# Mutating a nanobody against an ImmA/IrrE family metallo-endopeptidase

The target is an ImmA/IrrE family metallo-endopeptidase from Micrococcales, possibly a single domain of it: MFDPWLVLRGQPHIRLEWATLEGRVGETNGVDLIRLDTRLLQVERRCVLTHELVHVAAAHRGCQPVTVERGVRRRCSELLIHVQDLRRELRWARSMGELAAELWVTERVLEDRLTHLTQQERNYLATGETAALTA

The starting nanobody, numbered sequentially rather than by an antibody scheme: EVQLVESGGGLVQPGGSLRLSCTTSTSIFRDYIMGWYRQAPGKQRELVASINSNGGTNYADSMKGRFTISRDNARNTVFLEMNNLTTEDTAVYYCNALIIPRGSTLIDYWGQGTQVTVSS

The two are predicted to dock like this:
């Protein structure tokens, strides 16, 4: 499972700050500073930190166009949700909210993942169990 | 089985507008994510817009506020209003319904598609 806190610890040049942010939940200068909103819940912190780390990895300095932001959301969702984990949790989840909770992501991140599935991933997720376990 | 029927495509001049409709054979207010995707010749199918059962929307970056997705649950219909069209918007537009399963696999349904052509 992807752990953005472990990634952050591996990059000691990046300073993490907590603040009450107006009109946003996270921000970065794309180099060495990430700020997260103090009001975020634990799962939201995981998702927002990942989003800002994607910006830093791409060296995005300053405001980005909508096209770039969408790519960041797609990449963030792909980091947080591997298709194999999605397939596994689909067997048990009964709703969008339950599926997001089992994957330890927000529903928005889950929606980003689902709406950007490749055709190959859709085919993979649409097939039954590859090793049908008839116990 | 869910059936999806698109309508509203056609030929339009640059700067023009179109409204696409997608009618489903079942209620769309359940655990569905409804979406519009498009595919230009030689390109991969790409998301245009999606709307979830709670009314939350998501738009592809290239739409830049020109497109609006909406739903009418009473008519089992999802709409895509497209404004300020350019030749880059020429594609076959597909309606998609993505069902959140009840302990199964991912299930999605696609419409047949409706052609949108933006040309002088």
């Amino acid at each position: 499972m992807f752990d953005p806190w472990l990634v952050l610890r591996g990059q000691p040049h990046i300073r993490l700050e907590w603040a009450t942010l107006e009109g946003r939940v996270g921000e970065t200068n794309g180099v060495d500073l990430i700020r997260l909103d103090t009001r975020l819940l634990q799962v939201e912190r995981r998702c927002v930190l990942t989003h800002e780390l994607v910006h830093v990895a791409a060296a995005h300095r300053g405001c980005q166009p909508v096209t770039v932001e969408r790519g960041v959301r797609r990449r963030c969702s792909e980091l947080l949700i591997h298709v194999q984990d999605l397939r596994r949790e689909l067997r048990w989840a009964r709703s969008m909210g339950e599926l997001a909770a089992e994957l330890w992501v927000t529903e928005r991140v889950l929606e980003d993942r689902l709406t950007h599935l490749t055709q190959q991933e859709r085919n993979y997720l649409a097939t039954g169990e590859t090793a049908a376990l008839t116990a | 089985e869910v059936q999806l029927v698109e309508s509203g495509g056609g030929l339009v001049q640059p700067g023009g507008s179109l409204r696409l409709s997608c009618t489903t054979s079942t209620s769309i207010f359940r655990d569905y994510i409804m979406g519009w995707y498009r595919q230009a010749p030689g390109k991969q199918r790409e998301l245009v817009a999606s709307i979830n059962s709670n009314g939350g929307t998501n738009y592809a970056d290239s739409m830049k506020g020109r497109f609006t997705i909406s739903r009418d649950n009473a008519r089992n219909t999802v709409f895509l209003e497209m404004n300020n069209l350019t030749t880059e918007d020429t594609a076959v537009y597909y309606c998609n319904a993505l069902i959140i399963p009840r302990g199964s696999t991912l299930i999605d349904y696609w419409g047949q598609g409706t052609q949108v052509t933006v040309s002088s």

Every structure and binding effect described here is a computed prediction, not a measurement.

## 1. Candidate T105→G

Benchmarked against the starting design, our first baseline, the T105→G variant ranks about equally for predicted binding. In the binder's CDR3, T105 hydrogen-bonds to the backbone of target A126 and packs against A126 and G128. Glycine gives this up and only grazes target L90, so the threonine's contacts seem to contribute little. The baseline keeps T105.

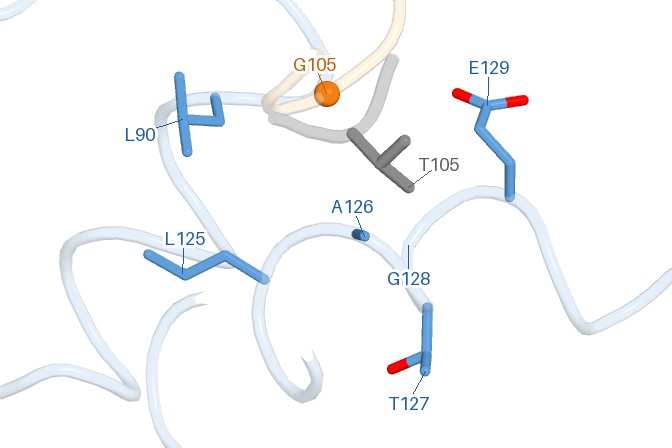
T105→G near target L90, A126 and G128, with the old side chain in gray, the new one in orange and target residues in blue. Dashes in these pictures mark polar contacts in a single prediction; the description keeps to bonds found in a majority of the models.

## 2. Candidate L106→A

The predicted effect of L106→A on binding is unfavorable. This CDR3 leucine packs against target L125, and their backbones share a hydrogen bond. With alanine, the complex has no reliable pose. Alanine could still make a backbone bond, so the likelier loss is the leucine's hydrophobic bulk. The mutation is dropped.

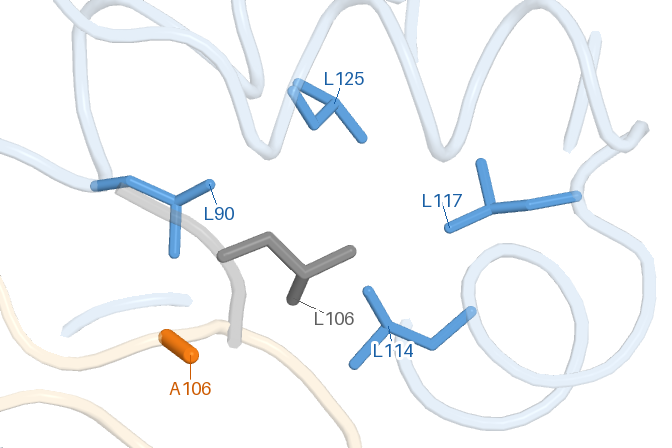
L106→A laid onto the baseline pose, with target L90, L114, L117 and L125.

## 3. Candidate I33→S and N58→D

I33→S with N58→D, against the target: unfavorable in the prediction. I33 in CDR1 rests on target M96, and N58 in CDR2 hydrogen-bonds to target D112. The variant cannot be placed with confidence. Serine removes nonpolar surface, while aspartate would bring a negative charge up to another one. Either could be responsible, and neither is kept.

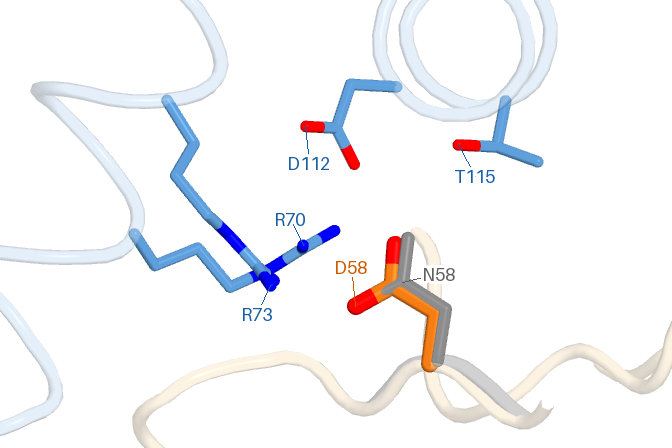
N58→D laid onto the baseline pose, with target R70, R73, D112 and T115.

## 4. Candidate L98→F

Compared with the baseline, the L98→F variant ranks lower for predicted binding. L98 in CDR3 packs against target L114, and the phenylalanine version yields no dependable pose. Both side chains are hydrophobic, so the difficulty may lie in fitting a ring into this baseline's interface, though no contacts are available to confirm that. L98 stays.

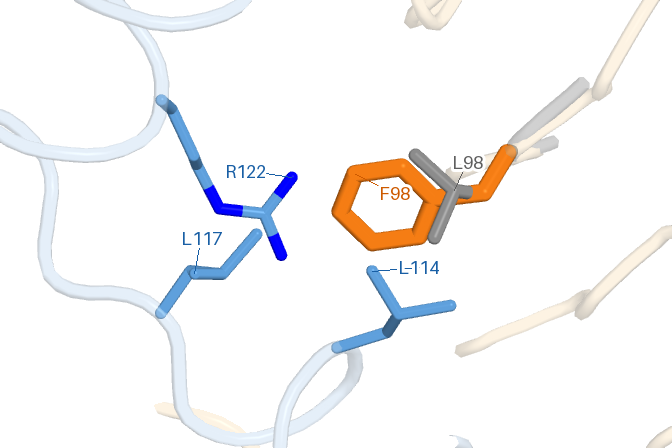
L98→F with target L114, L117 and R122.

## 5. Candidate I100→V and L106→Y

The computed effect of I100→V and L106→Y together is unfavorable. Both lie in CDR3, where I100 packs against target S95 and M96, and L106 against target L125. Valine shortens one side chain and tyrosine enlarges the other, leaving the binding pose uncertain. The cost cannot be divided between them, and the baseline is unchanged.

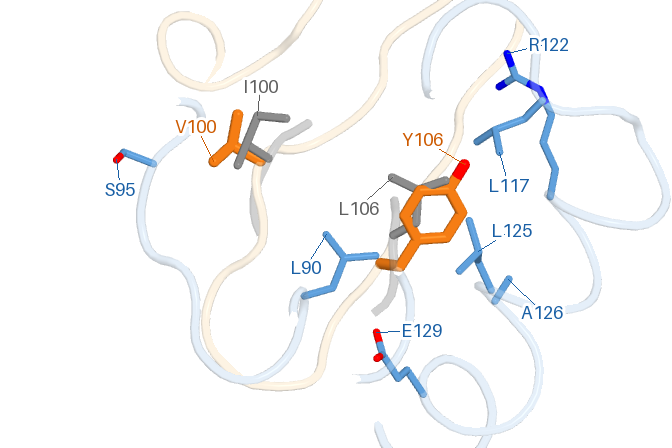
L106→Y and I100→V, with target L90, S95, R122 and L125 among the residues drawn.

## 6. Candidate I33→L and N96→Q

I33→L plus N96→Q: predicted to be unfavorable for binding. Binder I33 lies against target M96, while binder N96, in CDR3, only brushes target R122. Both mutations preserve chemistry and alter shape, yet no convincing pose emerges. The contacts do not explain why, and the pair is set aside.

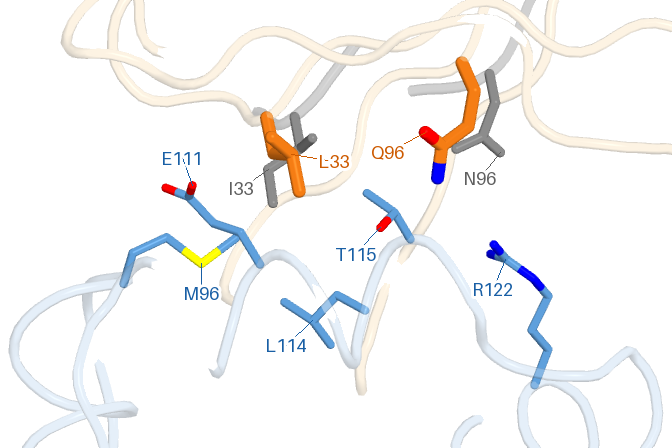
I33→L and N96→Q, with target M96, E111, L114, T115 and R122.

## 7. Candidate N52→K and I107→V

Benchmarked against the baseline, the variant with N52→K and I107→V ranks far higher for predicted binding. N52 in CDR2 packs against target E111 and hydrogen-bonds to it. Lysine keeps the packing and forms a salt bridge, its positive charge complementing the glutamate. Nearby, binder S50 gains a hydrogen bond to E111, and binder I33 gains packing against target E111 and T115.

Position 107, in CDR3, has no stable target contact as either isoleucine or valine. The contacts therefore point toward the lysine, but this candidate cannot separate the mutations. Both enter the new baseline.

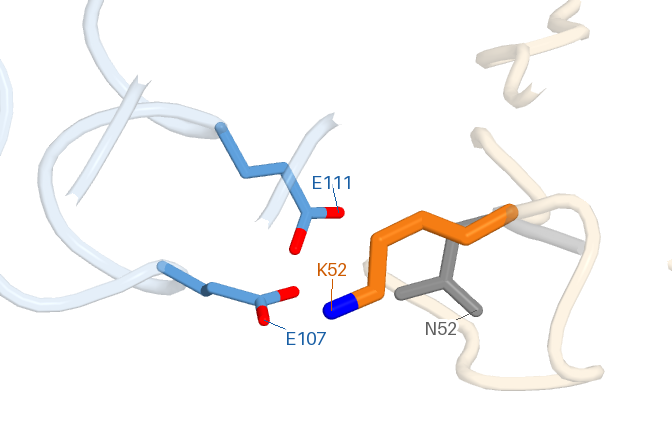
N52→K with target E107 and E111.

## 8. Candidate N58→S and L106→S

The predicted effect of N58→S with L106→S is strongly unfavorable. In the current baseline, binder N58 only skims target R70, R73, E111 and D112, whereas binder L106 packs against target L90 and L125 and retains its backbone bond to L125. The double serine variant has no trustworthy pose. Losing the leucine is a plausible cause, given the alanine result, although N58→S may contribute. Both are discarded.

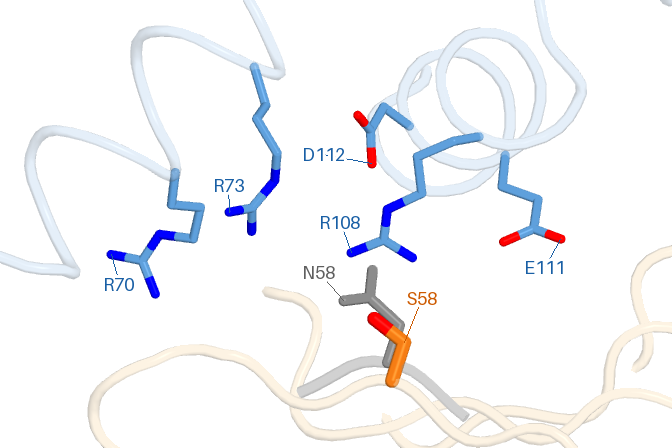
N58→S with target R70, R73, R108, E111 and D112.

## 9. Candidate L98→F

L98→F, now alongside K52 and V107: strongly favorable for predicted binding. Where the leucine packs against target L114, phenylalanine spans L90, M96 and L114, a hydrophobic patch that suits a broad ring. The pose shifts. Binder I100 gains packing against target A93 and R94, and binder D61 against V66, while binder I33, M63 and P101 lose their packing against target T115, V66 and L90, respectively.

This same mutation ranks lower in candidate 4, so its value depends on the rest of the binder. Perhaps the intervening mutations settle the interface enough to accommodate the ring. F98 joins the baseline.

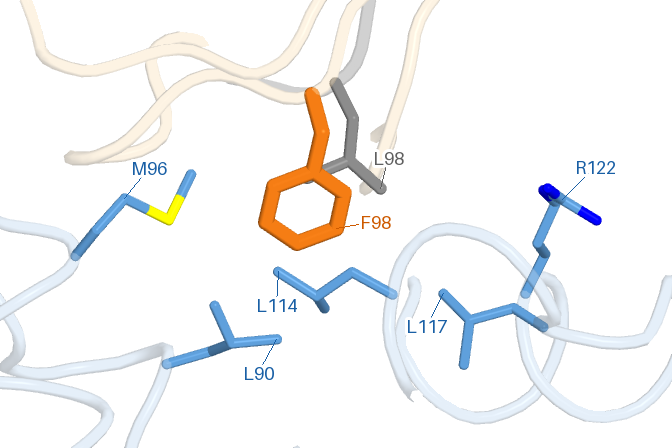
L98→F with target L90, M96, L114, L117 and R122.

## 10. Candidate R102→L

Set against the baseline, the R102→L variant ranks far lower for predicted binding. R102 in CDR3 hydrogen-bonds to the backbone of target L125. Leucine's side chain cannot do so, and the variant finds no reliable pose. Arginine's reach or charge may matter as well as that bond. R102 is retained.

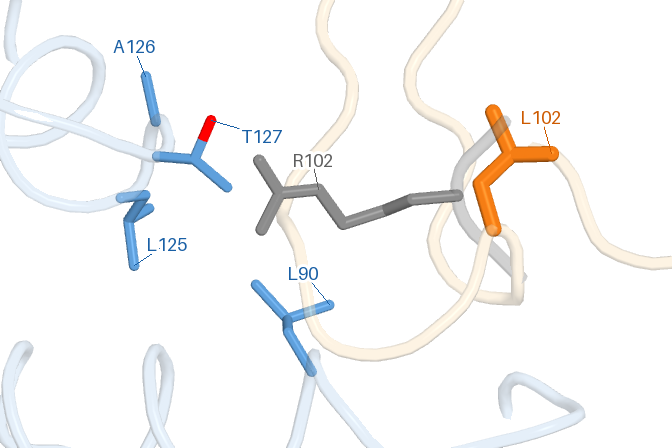
R102→L laid onto the baseline pose, with target L90, L125, A126 and T127.

## 11. Candidate I33→T and I100→Y

The computed effect of I33→T with I100→Y is strongly unfavorable. Binder I33 now packs against target M96, E111 and L114, and binder I100 against the A93, R94 and S95 loop and the adjoining M96. The variant's placement is uncertain. With one side chain smaller and more polar and the other bulkier, packing around M96 may suffer from either side. Neither mutation carries forward.

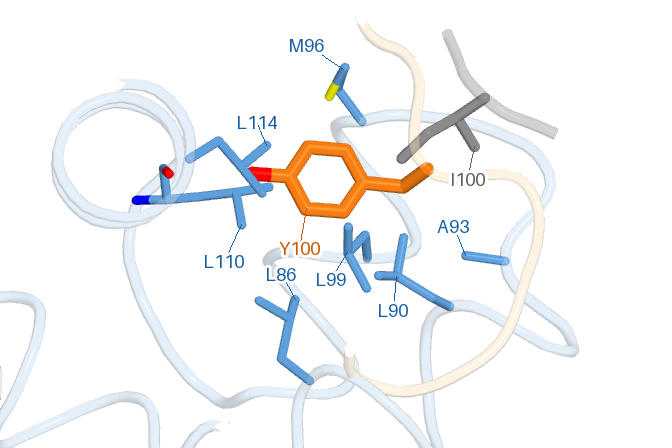
I100→Y laid onto the baseline pose, with target residues including L90, A93, M96 and L99.

## 12. Candidate I100→R

I100→R, against the target: predicted to be strongly unfavorable. The isoleucine's packing along target A93 to M96 gives way to a complex with no dependable pose. A long, charged side chain probably fits poorly where a compact hydrophobic one sits, and nearby target R94 could repel it. The baseline keeps I100.

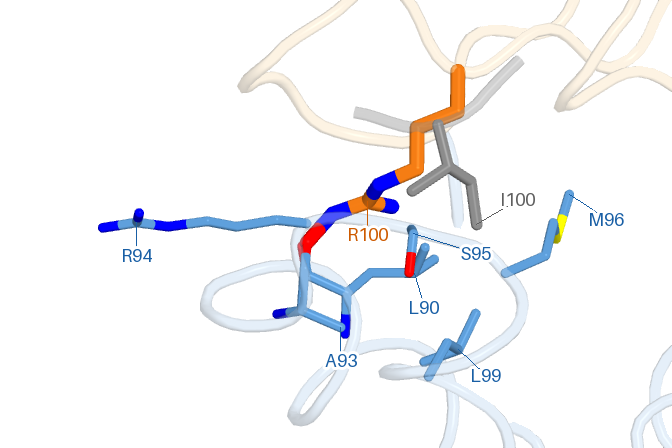
I100→R with target L90, A93, R94, S95, M96 and L99.

## 13. Candidate D31→M

Benchmarked against the baseline, the D31→M variant ranks far lower for predicted binding. D31 in CDR1 packs against target S95 and M96 and hydrogen-bonds to the M96 backbone. The methionine variant cannot be positioned confidently. A short carboxylate is a good partner for a backbone NH, a role that methionine is unlikely to fill. D31 stays.

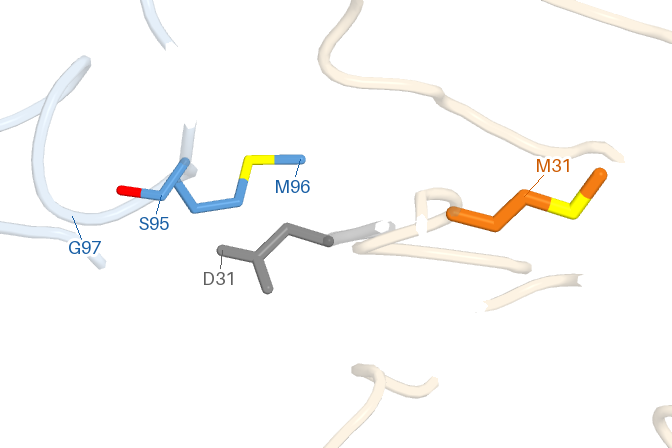
D31→M laid onto the baseline pose, with target S95, M96 and G97.

## 14. Candidate V107→A

The predicted effect of V107→A on binding is roughly null. In this baseline, V107 packs against target R122 and L125, while alanine merely grazes L90. The hydrogen bonds from binder S50 to target E111 and from binder R102 to target L125 also disappear. None of these contacts seems essential here, which suggests that R102→L costs more than just its hydrogen bond. With no clear gain, V107 remains.

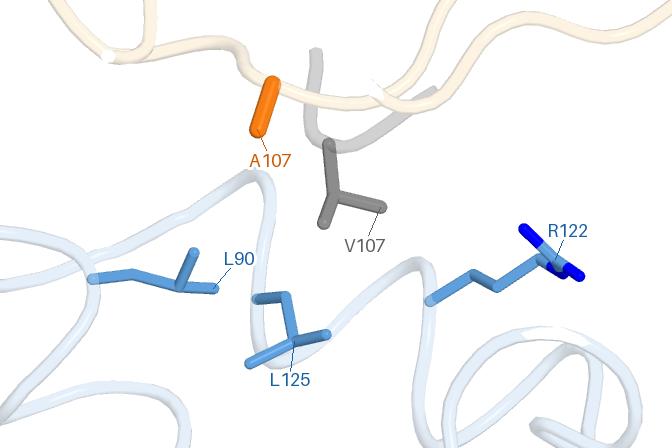
V107→A with target L90, R122 and L125.

## 15. Candidate I100→W

I100→W: strongly unfavorable for computed binding. Tryptophan still packs against target R94, S95 and M96, trading A93 for L99, but the pose shifts. Binder T105 and L106 gain packing against target R91 and L90, respectively. Meanwhile, binder F98 leaves target L90, P101 leaves R94, and R102 loses its bond to L125. The large ring appears to make room at its neighbors' expense, and it is not adopted.

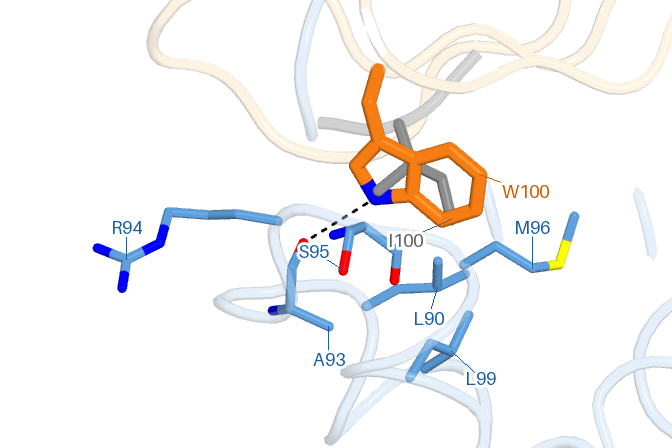
I100→W with target L90, A93, R94, S95, M96 and L99.

## 16. Candidate S50→H and T105→L

Compared with the baseline, the variant with S50→H and T105→L ranks far lower for predicted binding. S50 in CDR2 hydrogen-bonds to target E111, while binder T105 now has only slight contact with target A126. No convincing pose results. Histidine might crowd the K52 salt bridge, but the effect of the leucine is not tested separately. Both are dropped.

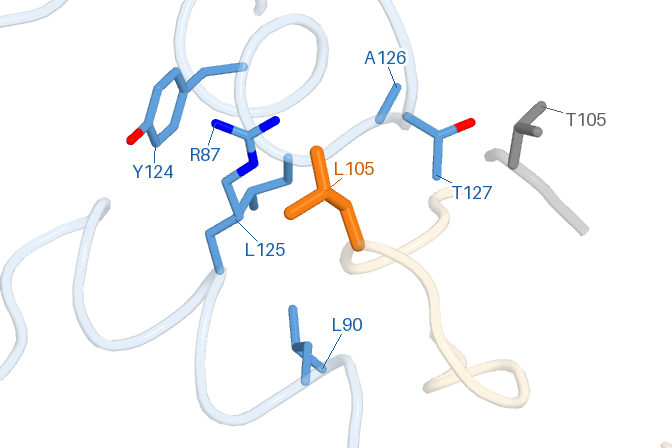
T105→L laid onto the baseline pose, with target residues including L90, L125 and A126.

## 17. Candidate P101→M

The computed effect of P101→M is strongly unfavorable. P101 in CDR3 packs against target R94, whereas methionine only brushes L90 and A93. Binder R102 loses its bond to target L125 and comes close to R94, another positive charge. Binder I100 also loses its packing against target A93, and binder V107 against R122. Proline's rigid backbone probably helps hold the loop in shape, and the baseline keeps it.

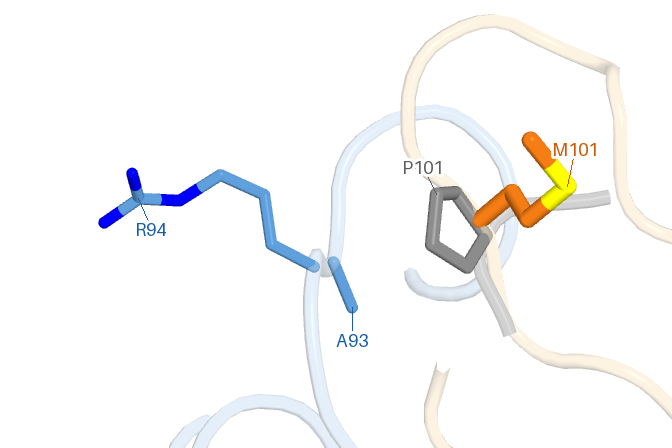
P101→M with target A93 and R94.

## 18. Candidate D31→N and I100→D

D31→N with I100→D, against the target: strongly unfavorable in the prediction. Both original side chains pack against target S95 and M96, and the variant has no reliable pose. Asparagine removes the charge from the residue that bonds to the M96 backbone, while aspartate puts a charge into a hydrophobic contact. Either could do the damage, and neither is kept.

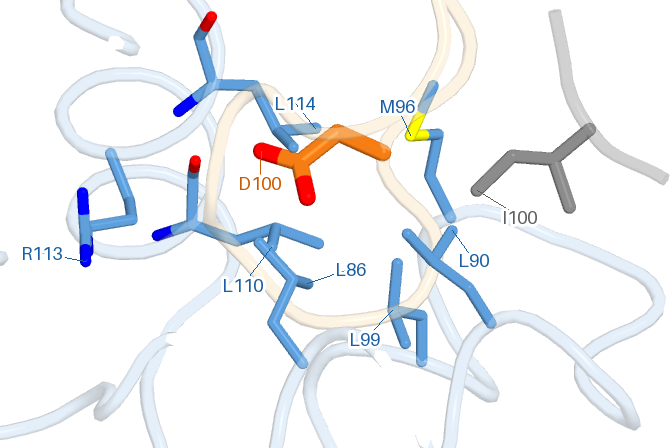
I100→D laid onto the baseline pose, with target residues including L90, M96, L99 and L114.

## The resulting design

The best design overall is candidate 9, which carries N52→K, L98→F and I107→V. It ranks far above the start for predicted binding, and its interface is modelled with confidence.

Final sequence: EVQLVESGGGLVQPGGSLRLSCTTSTSIFRDYIMGWYRQAPGKQRELVASIKSNGGTNYADSMKGRFTISRDNARNTVFLEMNNLTTEDTAVYYCNAFIIPRGSTLVDYWGQGTQVTVSS

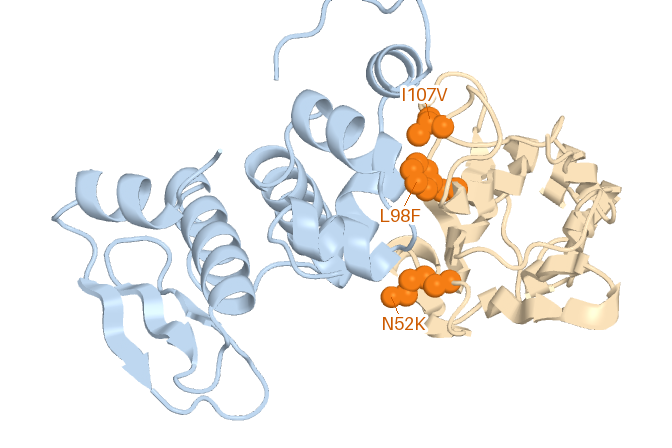
The whole final complex, with the target in pale blue, the binder in pale orange and the side chains that differ from the start as orange spheres.

## What this target wants from a binder

The predictions favor hydrophobic packing on the target's L90, M96 and L114 patch, flanked by complementary charges. Binder F98 covers the patch, although it helps only in the background containing K52 and V107. I33 and I100 add compact, branched side chains against target M96, and D31 bonds to its backbone.

Around this core, the favored design pairs binder K52 with target E111, next to a small S50. It also retains salt bridges from binder D61 to target R70 and from binder D108 to target R122. In the framework, Y37 and L47 meet target T115, and W110 packs against R122.

In CDR3, the predictions favor keeping P101, R102 and L106, while position 105 tolerates glycine and position 107 alanine in the baselines tested. They disfavor arginine or tryptophan at 100, methionine at 31 or 101, leucine at 102 and alanine at 106. Changes at 33, 50 and 58 rank lower too, but appear only in pairs, so their individual costs remain unknown.